Scientist: The target is a UspA domain-containing protein from an unclassified Nitrospirota bacterium: MFRTILVPTDFSSCSRKAYDKAAELAVRFDGKIILMTVVDQRILDSAGRLGLGTKRTVEAAALKETKRLFTRFVKALRDRGRIREEAIVFGAPDAEIAKKAREIRADLIVMGSHGKTGPIDYVLFGSTAEKIVRMTPCPVLTVPL

The starting design is a 72-residue minibinder: MDLPPIDAELNGETFKAAIDGDKLILERPGEERIYNLDAIKKDNSPNYKKARKIARKVYKKFGKKYGLKFPR

Structure prediction before any mutation:
């Protein structure tokens, strides 16, 4: 039953609440958590077009900064011993989350209903959750603020 | 002291693999995975069996050099 739980995060408070729900489920069902973040490739491509570096250097800088944020986010989490894997992937968020869910044979995706910042992120994150529901082979649990 | 990474295959992709404490770190362009070796040590799913095998490979390659042993 909820034995393999995928938790996408953008390091926001909403995604922290989503993780807390996933951790509660993992404890109850003796499950494991795979925590992932997707760095939107469109943002990286835009930085390259603006001349902020080569593709290689832009990606390296993004990975380095994302590693820092991920480490800080994880340090504050409960039940960290249930986290089996932490993953950073570049790509389209909806596509990469669905791909990861298939790869690990996730039983459940638990994600926040809101993104990093106010109403704009809320709209964008909701669109991603809607796309994931259509693409994924498993149930999706969305957690509100 | 960091150990030099080795090449390892996972799901048809080549990663640079290294051990840092109780973590196995796999990295390639546009992707990083960090496995908690204690959390997966009894997990018999194919992906985590492969991860443990990769970790053993890293440890065996450098454990001899530094006089370290990897338990079974």
């Amino acid at each position: 039953m909820f034995r393999t739980i995928l938790v996408p995060t953008d390091f926001s408070s909403c995604s922290r609440k989503a993780y807390d729900k996933a951790a509660e489920l993992a404890v109850r069902f003796d499950g494991k958590i795979i925590l992932m973040t997707v760095v939107d490739q469109r943002i990286l491509d835009s930085a390259g077009r603006l001349g902020l570096g080569t593709k290689r250097t832009v990606e390296a800088a993004a990975l380095k900064e994302t590693k820092r944020l991920f480490t800080r986010f994880v340090k504050a989490l409960r039940d960290r011993g249930r986290i089996r894997e932490e993953a950073i992937v570049f790509g389209a968020p909806d596509a990469e989350i669905a791909k990861k869910a298939r790869e690990i044979r996730a039983d459940l995706i638990v994600m926040g209903s809101h993104g990093k910042t106010g109403p704009i992120d809320y709209v964008l994150f909701g669109s991603t959750a809607e796309k994931i529901v259509r693409m994924t082979p498993c149930p999706v649990l969305t957690v509100p603020l | 002291m960091d150990l030099p990474p080795i090449d390892a295959e996972l799901n048809g992709e080549t990663f640079k693999a290294a051990i840092d404490g109780d973590k196995l770190i796999l990295e390639r362009p546009g992707e990083e995975r960090i496995y908690n070796l204690d959390a997966i040590k009894k997990d018999n799913s194919p992906n985590y069996k492969k991860a443990r095998k990769i970790a053993r490979k890293v440890y065996k390659k450098f454990g001899k050099k530094y006089g370290l042993k990897f338990p079974r």

Where does it sit?

Colleague: Its fourth strand pairs, backbone to backbone, with the target stretch from R84 to F90. Its side chains also reach the target's L63, K67 and E103. All structures and outcomes here are computed, not measured.

Scientist: Each mutant alters the reference, our best binder so far. Take E to D at position 31, a strand residue grazing target I88 and V89. Is it predicted to bind more strongly?

Colleague: No, far more weakly, with no reliable placement on the target. Such light contacts don't explain that, though aspartate generally suits strands poorly.

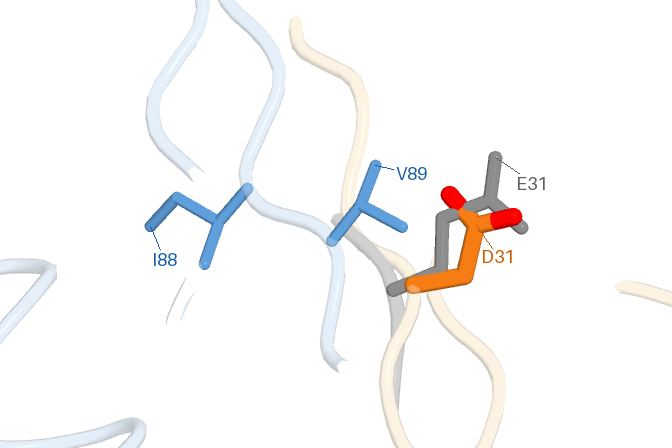
E to D at position 31 near target I88 and V89, with the old side chain gray, the new one orange and target residues blue. These views use one predicted model apiece and draw its polar contacts as dashes; some don't hold up in repeat predictions, and the text doesn't count them.

Scientist: Helix residue N47 hydrogen-bonds to the backbone of target E103. Would N to Y at position 47 make a stronger or weaker candidate?

Colleague: Stronger, the prediction says, so it becomes the reference. Y47 hydrogen-bonds to target E85 and K100 and rests against E85, E103 and I104. That broader contact probably outweighs binder R33 losing its salt bridge to E85.

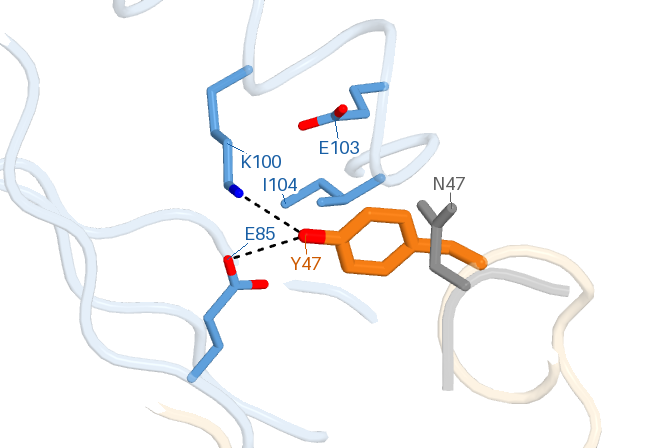
N to Y at position 47, with target E85, K100, E103 and I104.

Scientist: Now combine E to Y at position 32, D to P at 43, Y to L at 47 and Y to F at 48. E32 and D43 form salt bridges with target K67 and R84 respectively, and both tyrosines hydrogen-bond to target E85. Is modelled binding better?

Colleague: No, worse. Those bonds disappear, as does binder N36's backbone bond to R84. Binder R33 and Y35 gain bonds to E85, apparently too little compensation. No single swap can be blamed.

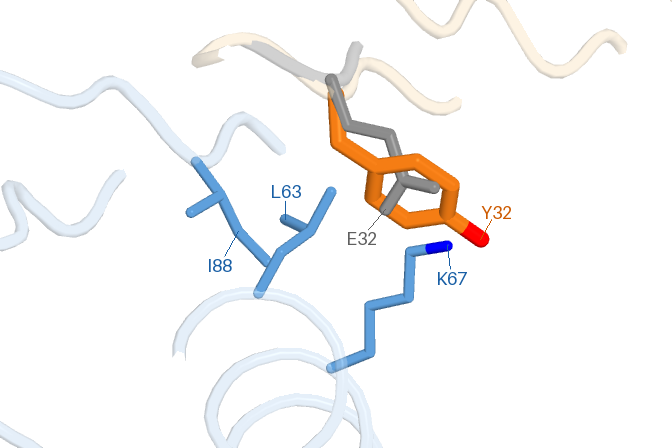
E to Y at position 32, with target L63, K67 and I88.

Scientist: Strand residue Y35 lies against target E85. Does Y to W at position 35 make a better or worse binder?

Colleague: A worse one, as predicted. W35 keeps that contact and adds a hydrogen bond to E85, so the contacts don't explain the drop.

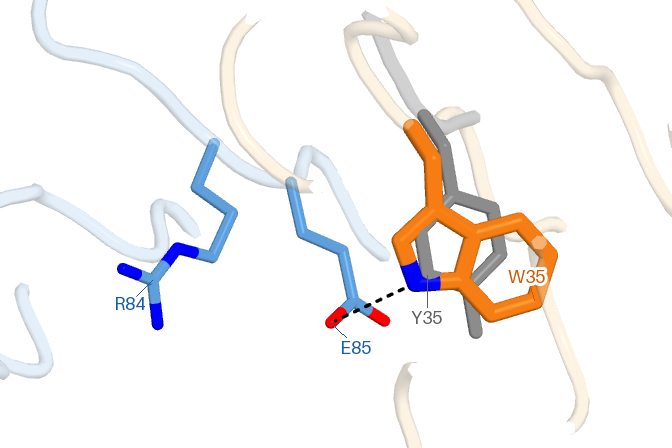
Y to W at position 35, with target R84 and E85.

Scientist: Besides its salt bridge, E32 has a backbone bond to target I88. With only E to D at position 32, would binding stay the same?

Colleague: Yes, it is expected to be about equal, and the reference stands. D32 loses the bridge but keeps the backbone bond and touches target K67 and I88, suggesting the bridge is dispensable.

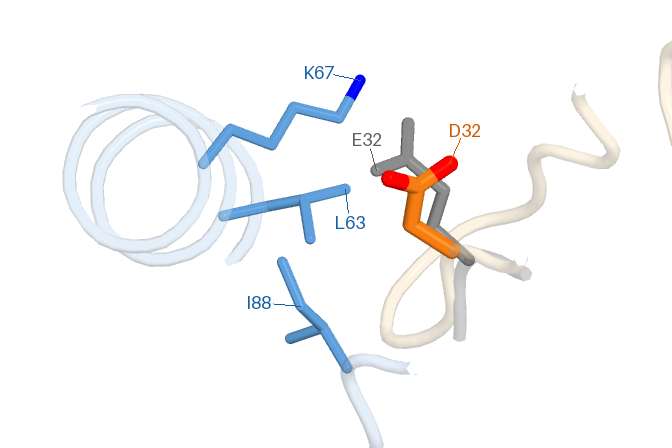
E to D at position 32, with target L63, K67 and I88.

Scientist: Loop residue G30 makes a backbone bond with target F90. Is G to R at position 30 predicted to strengthen binding?

Colleague: Yes, and this becomes the reference. R30 keeps that bond, leans on F90, forms a salt bridge with target E59 and hydrogen-bonds to target Q41. Its length and charge seem to recruit partners that glycine cannot reach.

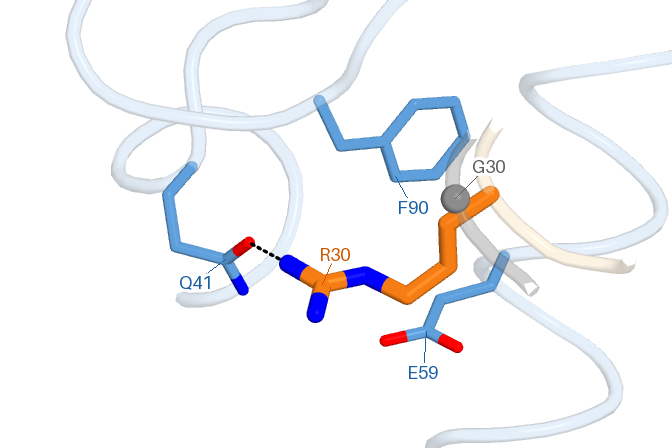
G to R at position 30, with target Q41, E59 and F90.

Scientist: Consider N to D at position 36, A to E at 39, I to Q at 40 and D to V at 43. The originals all contact target R84. Stronger or weaker?

Colleague: Much weaker in the prediction, which finds no dependable binding arrangement. Disturbing the cradle around R84 is a plausible cause, but the swaps can't be separated.

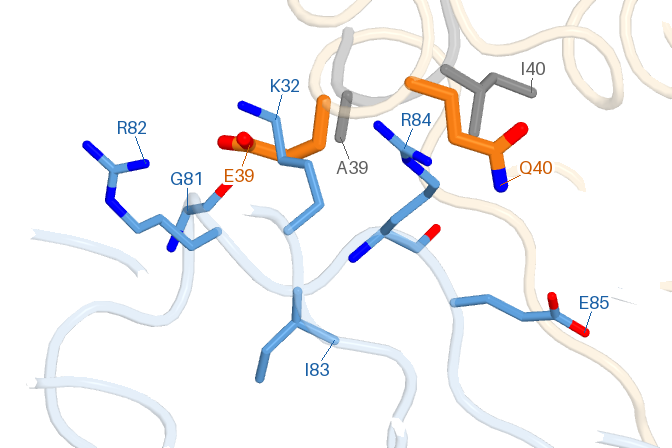
A to E at position 39 and I to Q at 40, laid onto the earlier design's pose, with target K32 and G81 through E85.

Scientist: Take E to V at position 27, R to N at 33, A to T at 39 and Y to Q at 48. E27 and R33 form salt bridges with target K67 and E103 respectively, while A39 and Y48 touch target R84. Is computed binding better?

Colleague: No, far worse, and its placement is uncertain. Removing both charges and an aromatic ring together may cost too much.

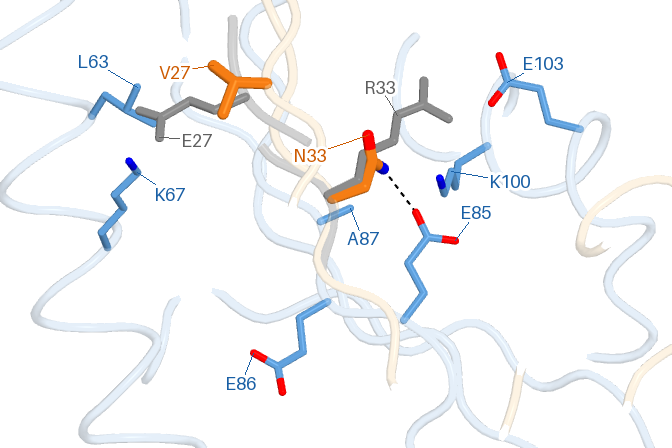
R to N at position 33 and E to V at 27, with target residues including L63, K67 and E103.

Scientist: Y47 links target E85 and K100. Does Y to E at position 47 give a better or worse binder?

Colleague: A much worse one, by prediction. E47 retains only the contact with target I104. The ring and its hydrogen bonds are gone, and nearby target E85 and E103 probably repel the new charge.

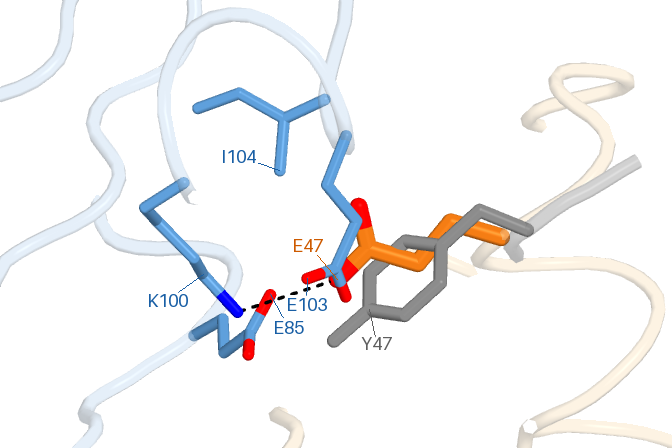
Y to E at position 47, with target E85, K100, E103 and I104.

Scientist: E31 now rests against target V89. Would I at that position, an E to I swap alone, leave binding unchanged?

Colleague: No, predicted binding falls sharply. I31 still touches V89, while binder N11 loses its hydrogen bond to target E103. Isoleucine suits strands, so strand preference can't explain both this and the aspartate result. Why glutamate is favored remains unclear.

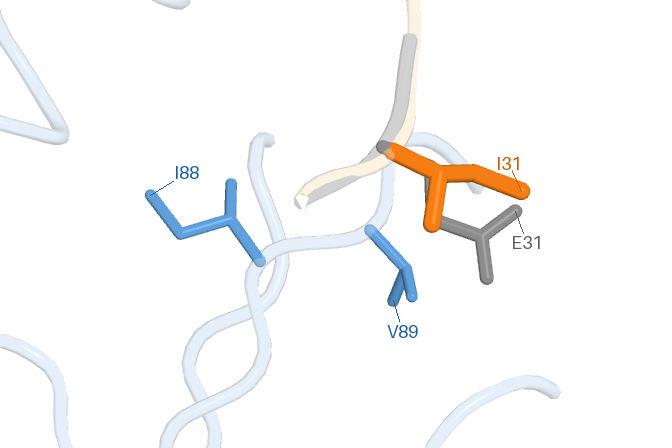
E to I at position 31, with target I88 and V89.

Scientist: Strand residue R33 pairs with target E103, close to the like-charged target K100. Is R to K at position 33 expected to bind more strongly?

Colleague: No, more weakly. K33 loses the salt bridge yet stays near K100. Arginine's longer, forked tip may be what reaches E103.

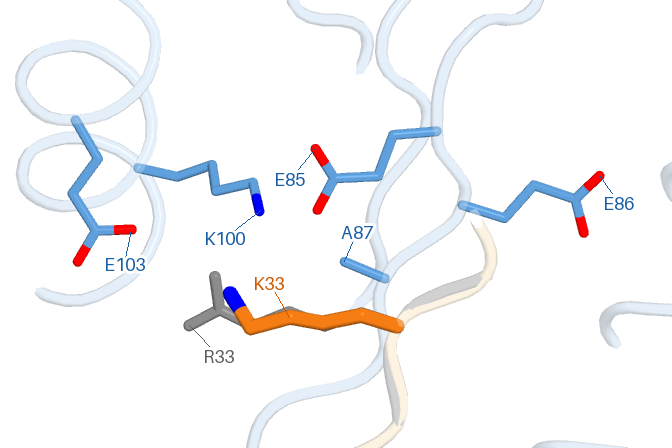
R to K at position 33, with target residues including K100 and E103.

Scientist: What about E to N at position 32, A to K at 39, D to E at 43 and Y to R at 47? The originals contact target K67, R84, R84 and the E85 patch, respectively. Stronger or weaker?

Colleague: Far weaker, the model suggests. E43 forms salt bridges with target K32 and R84, and R47 with E85. But R47 crowds the positive target K100, N32 leaves K67, and binder N11 and R33 lose target E103. The losses seem to outweigh the new pairings.

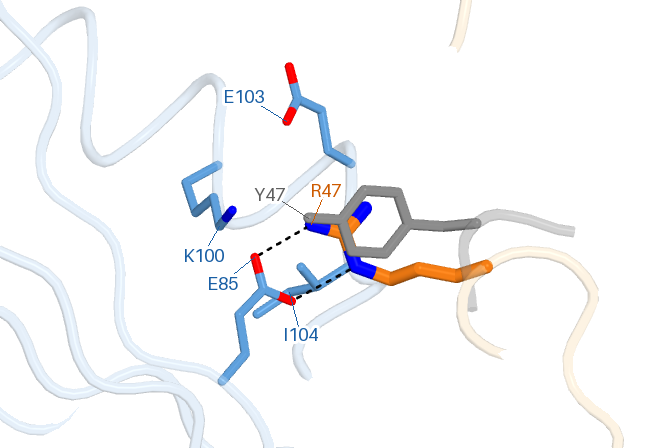
Y to R at position 47, with target E85, K100, E103 and I104.

Scientist: R30 engages target Q41, E59 and F90. Does R to Y at position 30 improve predicted binding?

Colleague: No, it worsens it. Y30 keeps the backbone bond and lies against E59 and F90, but loses the salt bridge and the Q41 hydrogen bond. Bulk apparently can't replace those polar links.

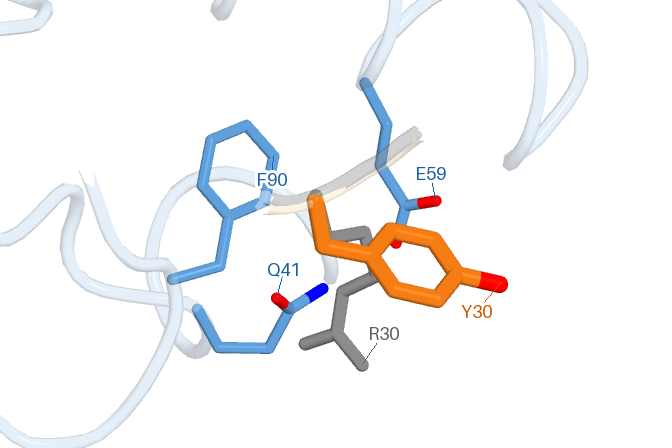
R to Y at position 30, with target Q41, E59 and F90.

Scientist: Y35 still sits against target E85. Is Y to A at position 35 better or worse?

Colleague: Much worse, as modelled. A35 only brushes target R84 and E85, and the binder shifts. The ring may help seat it, although tryptophan's result argues that size alone isn't enough.

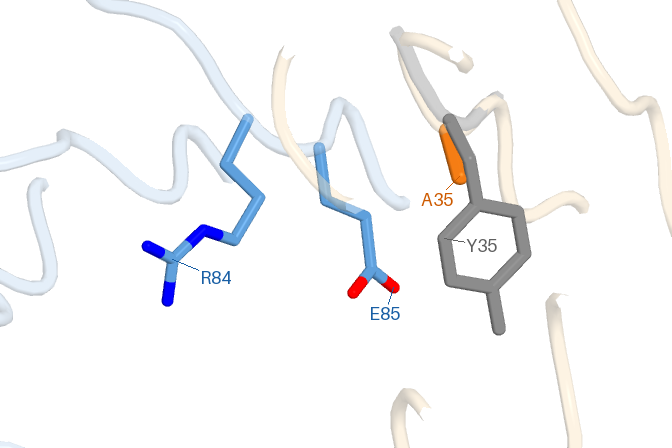
Y to A at position 35, with target R84 and E85.

Scientist: Take P to S at position 5, E to K at 13, S to N at 45 and F to Y at 62. None of the originals touches the target consistently. Would binding stay the same?

Colleague: No, it is predicted to increase, making this the reference. N45, in a loop, hydrogen-bonds to the backbone of target E103 and I104 and touches target R105. The others remain without steady contact. N45 is the likeliest contributor, but no mutant isolates it.

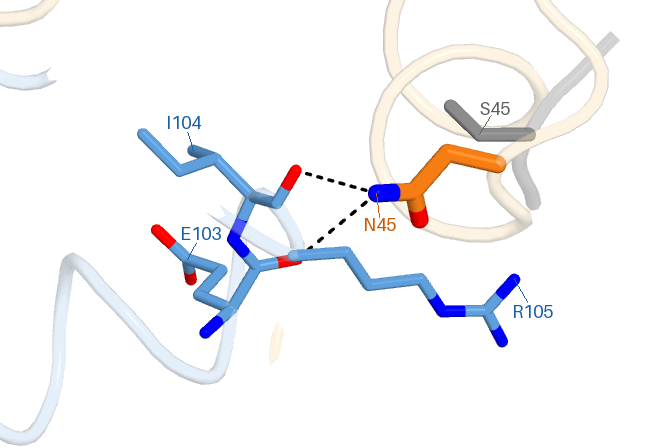
S to N at position 45, with target E103, I104 and R105.

Scientist: Consider E to L at position 31, R to Y at 33, A to G at 39 and Y to F at 47. The originals contact target V89, E103, R84 and the E85 patch, respectively. Is stronger binding predicted?

Colleague: No, far weaker. L31 keeps V89, Y33 trades its salt bridge for contact with target A87, G39 hardly reaches R84, and F47 lacks tyrosine's hydrogen bonds. Binder N11 also loses E103. The combined loss of polar bonds may be responsible.

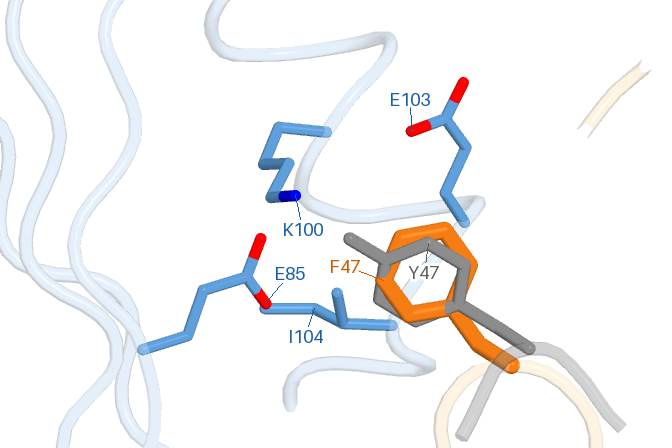
Y to F at position 47, with target E85, K100, E103 and I104.

Scientist: And E to F at position 31, E to H at 32, R to N at 33 and N to Q at 36? These strand residues contact target V89, K67, E103 and R84, respectively. Stronger or weaker?

Colleague: Weaker, according to the prediction. The backbone bonds survive and N33 hydrogen-bonds to target E85, but the salt bridges from positions 32 and 33 vanish. Earlier single swaps make 31 and 33 the likelier causes.

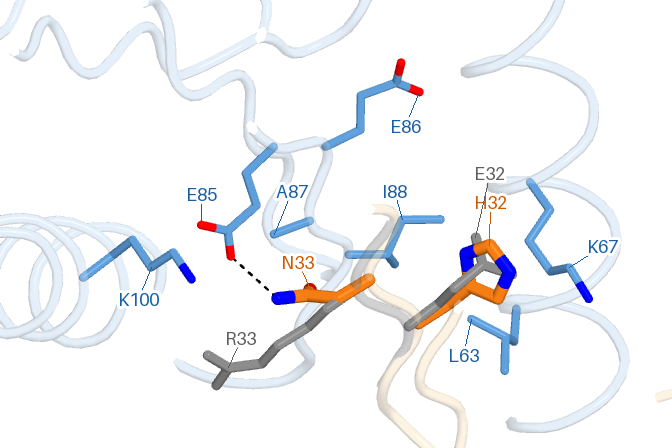
E to H at position 32 and R to N at 33, with target residues including K67, E85 and I88.

Scientist: Which design is best overall?

Colleague: The one carrying S5, K13, R30, N45, Y47 and Y62. It is predicted to bind far better than the start, with a confidently modelled interface: MDLPSIDAELNGKTFKAAIDGDKLILERPREERIYNLDAIKKDNNPYYKKARKIARKVYKKYGKKYGLKFPR

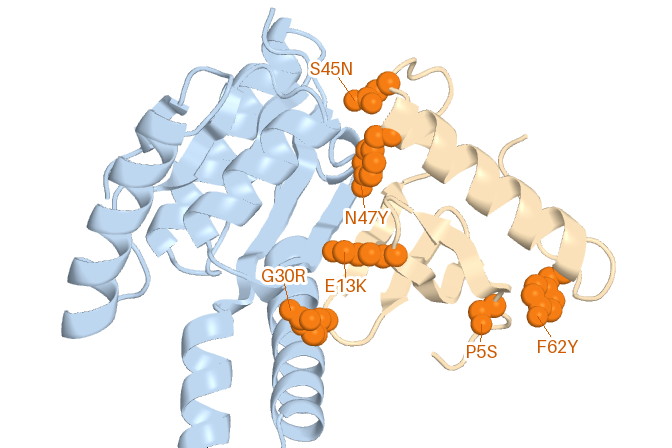
The final complex, with the target pale blue, the binder pale orange and the changed side chains as orange spheres.

Scientist: So what does this target want?

Colleague: The predictions favor backbone pairing along target R84 to F90, supported by long, polar side chains. On the binder, that means arginine at 30 for target Q41 and E59, arginine at 33 for target E103, and tyrosine at 47 for target E85, K100 and I104. They also favor keeping E31 and Y35, while position 32 accepts either acid. Evidence for N45, and for N36, A39, I40, D43 and Y48 around target R84, comes only from combined swaps.

They disfavor glutamate at 47, lysine at 33, aspartate or isoleucine at 31, alanine or tryptophan at 35, and trading polar bonds for mere bulk.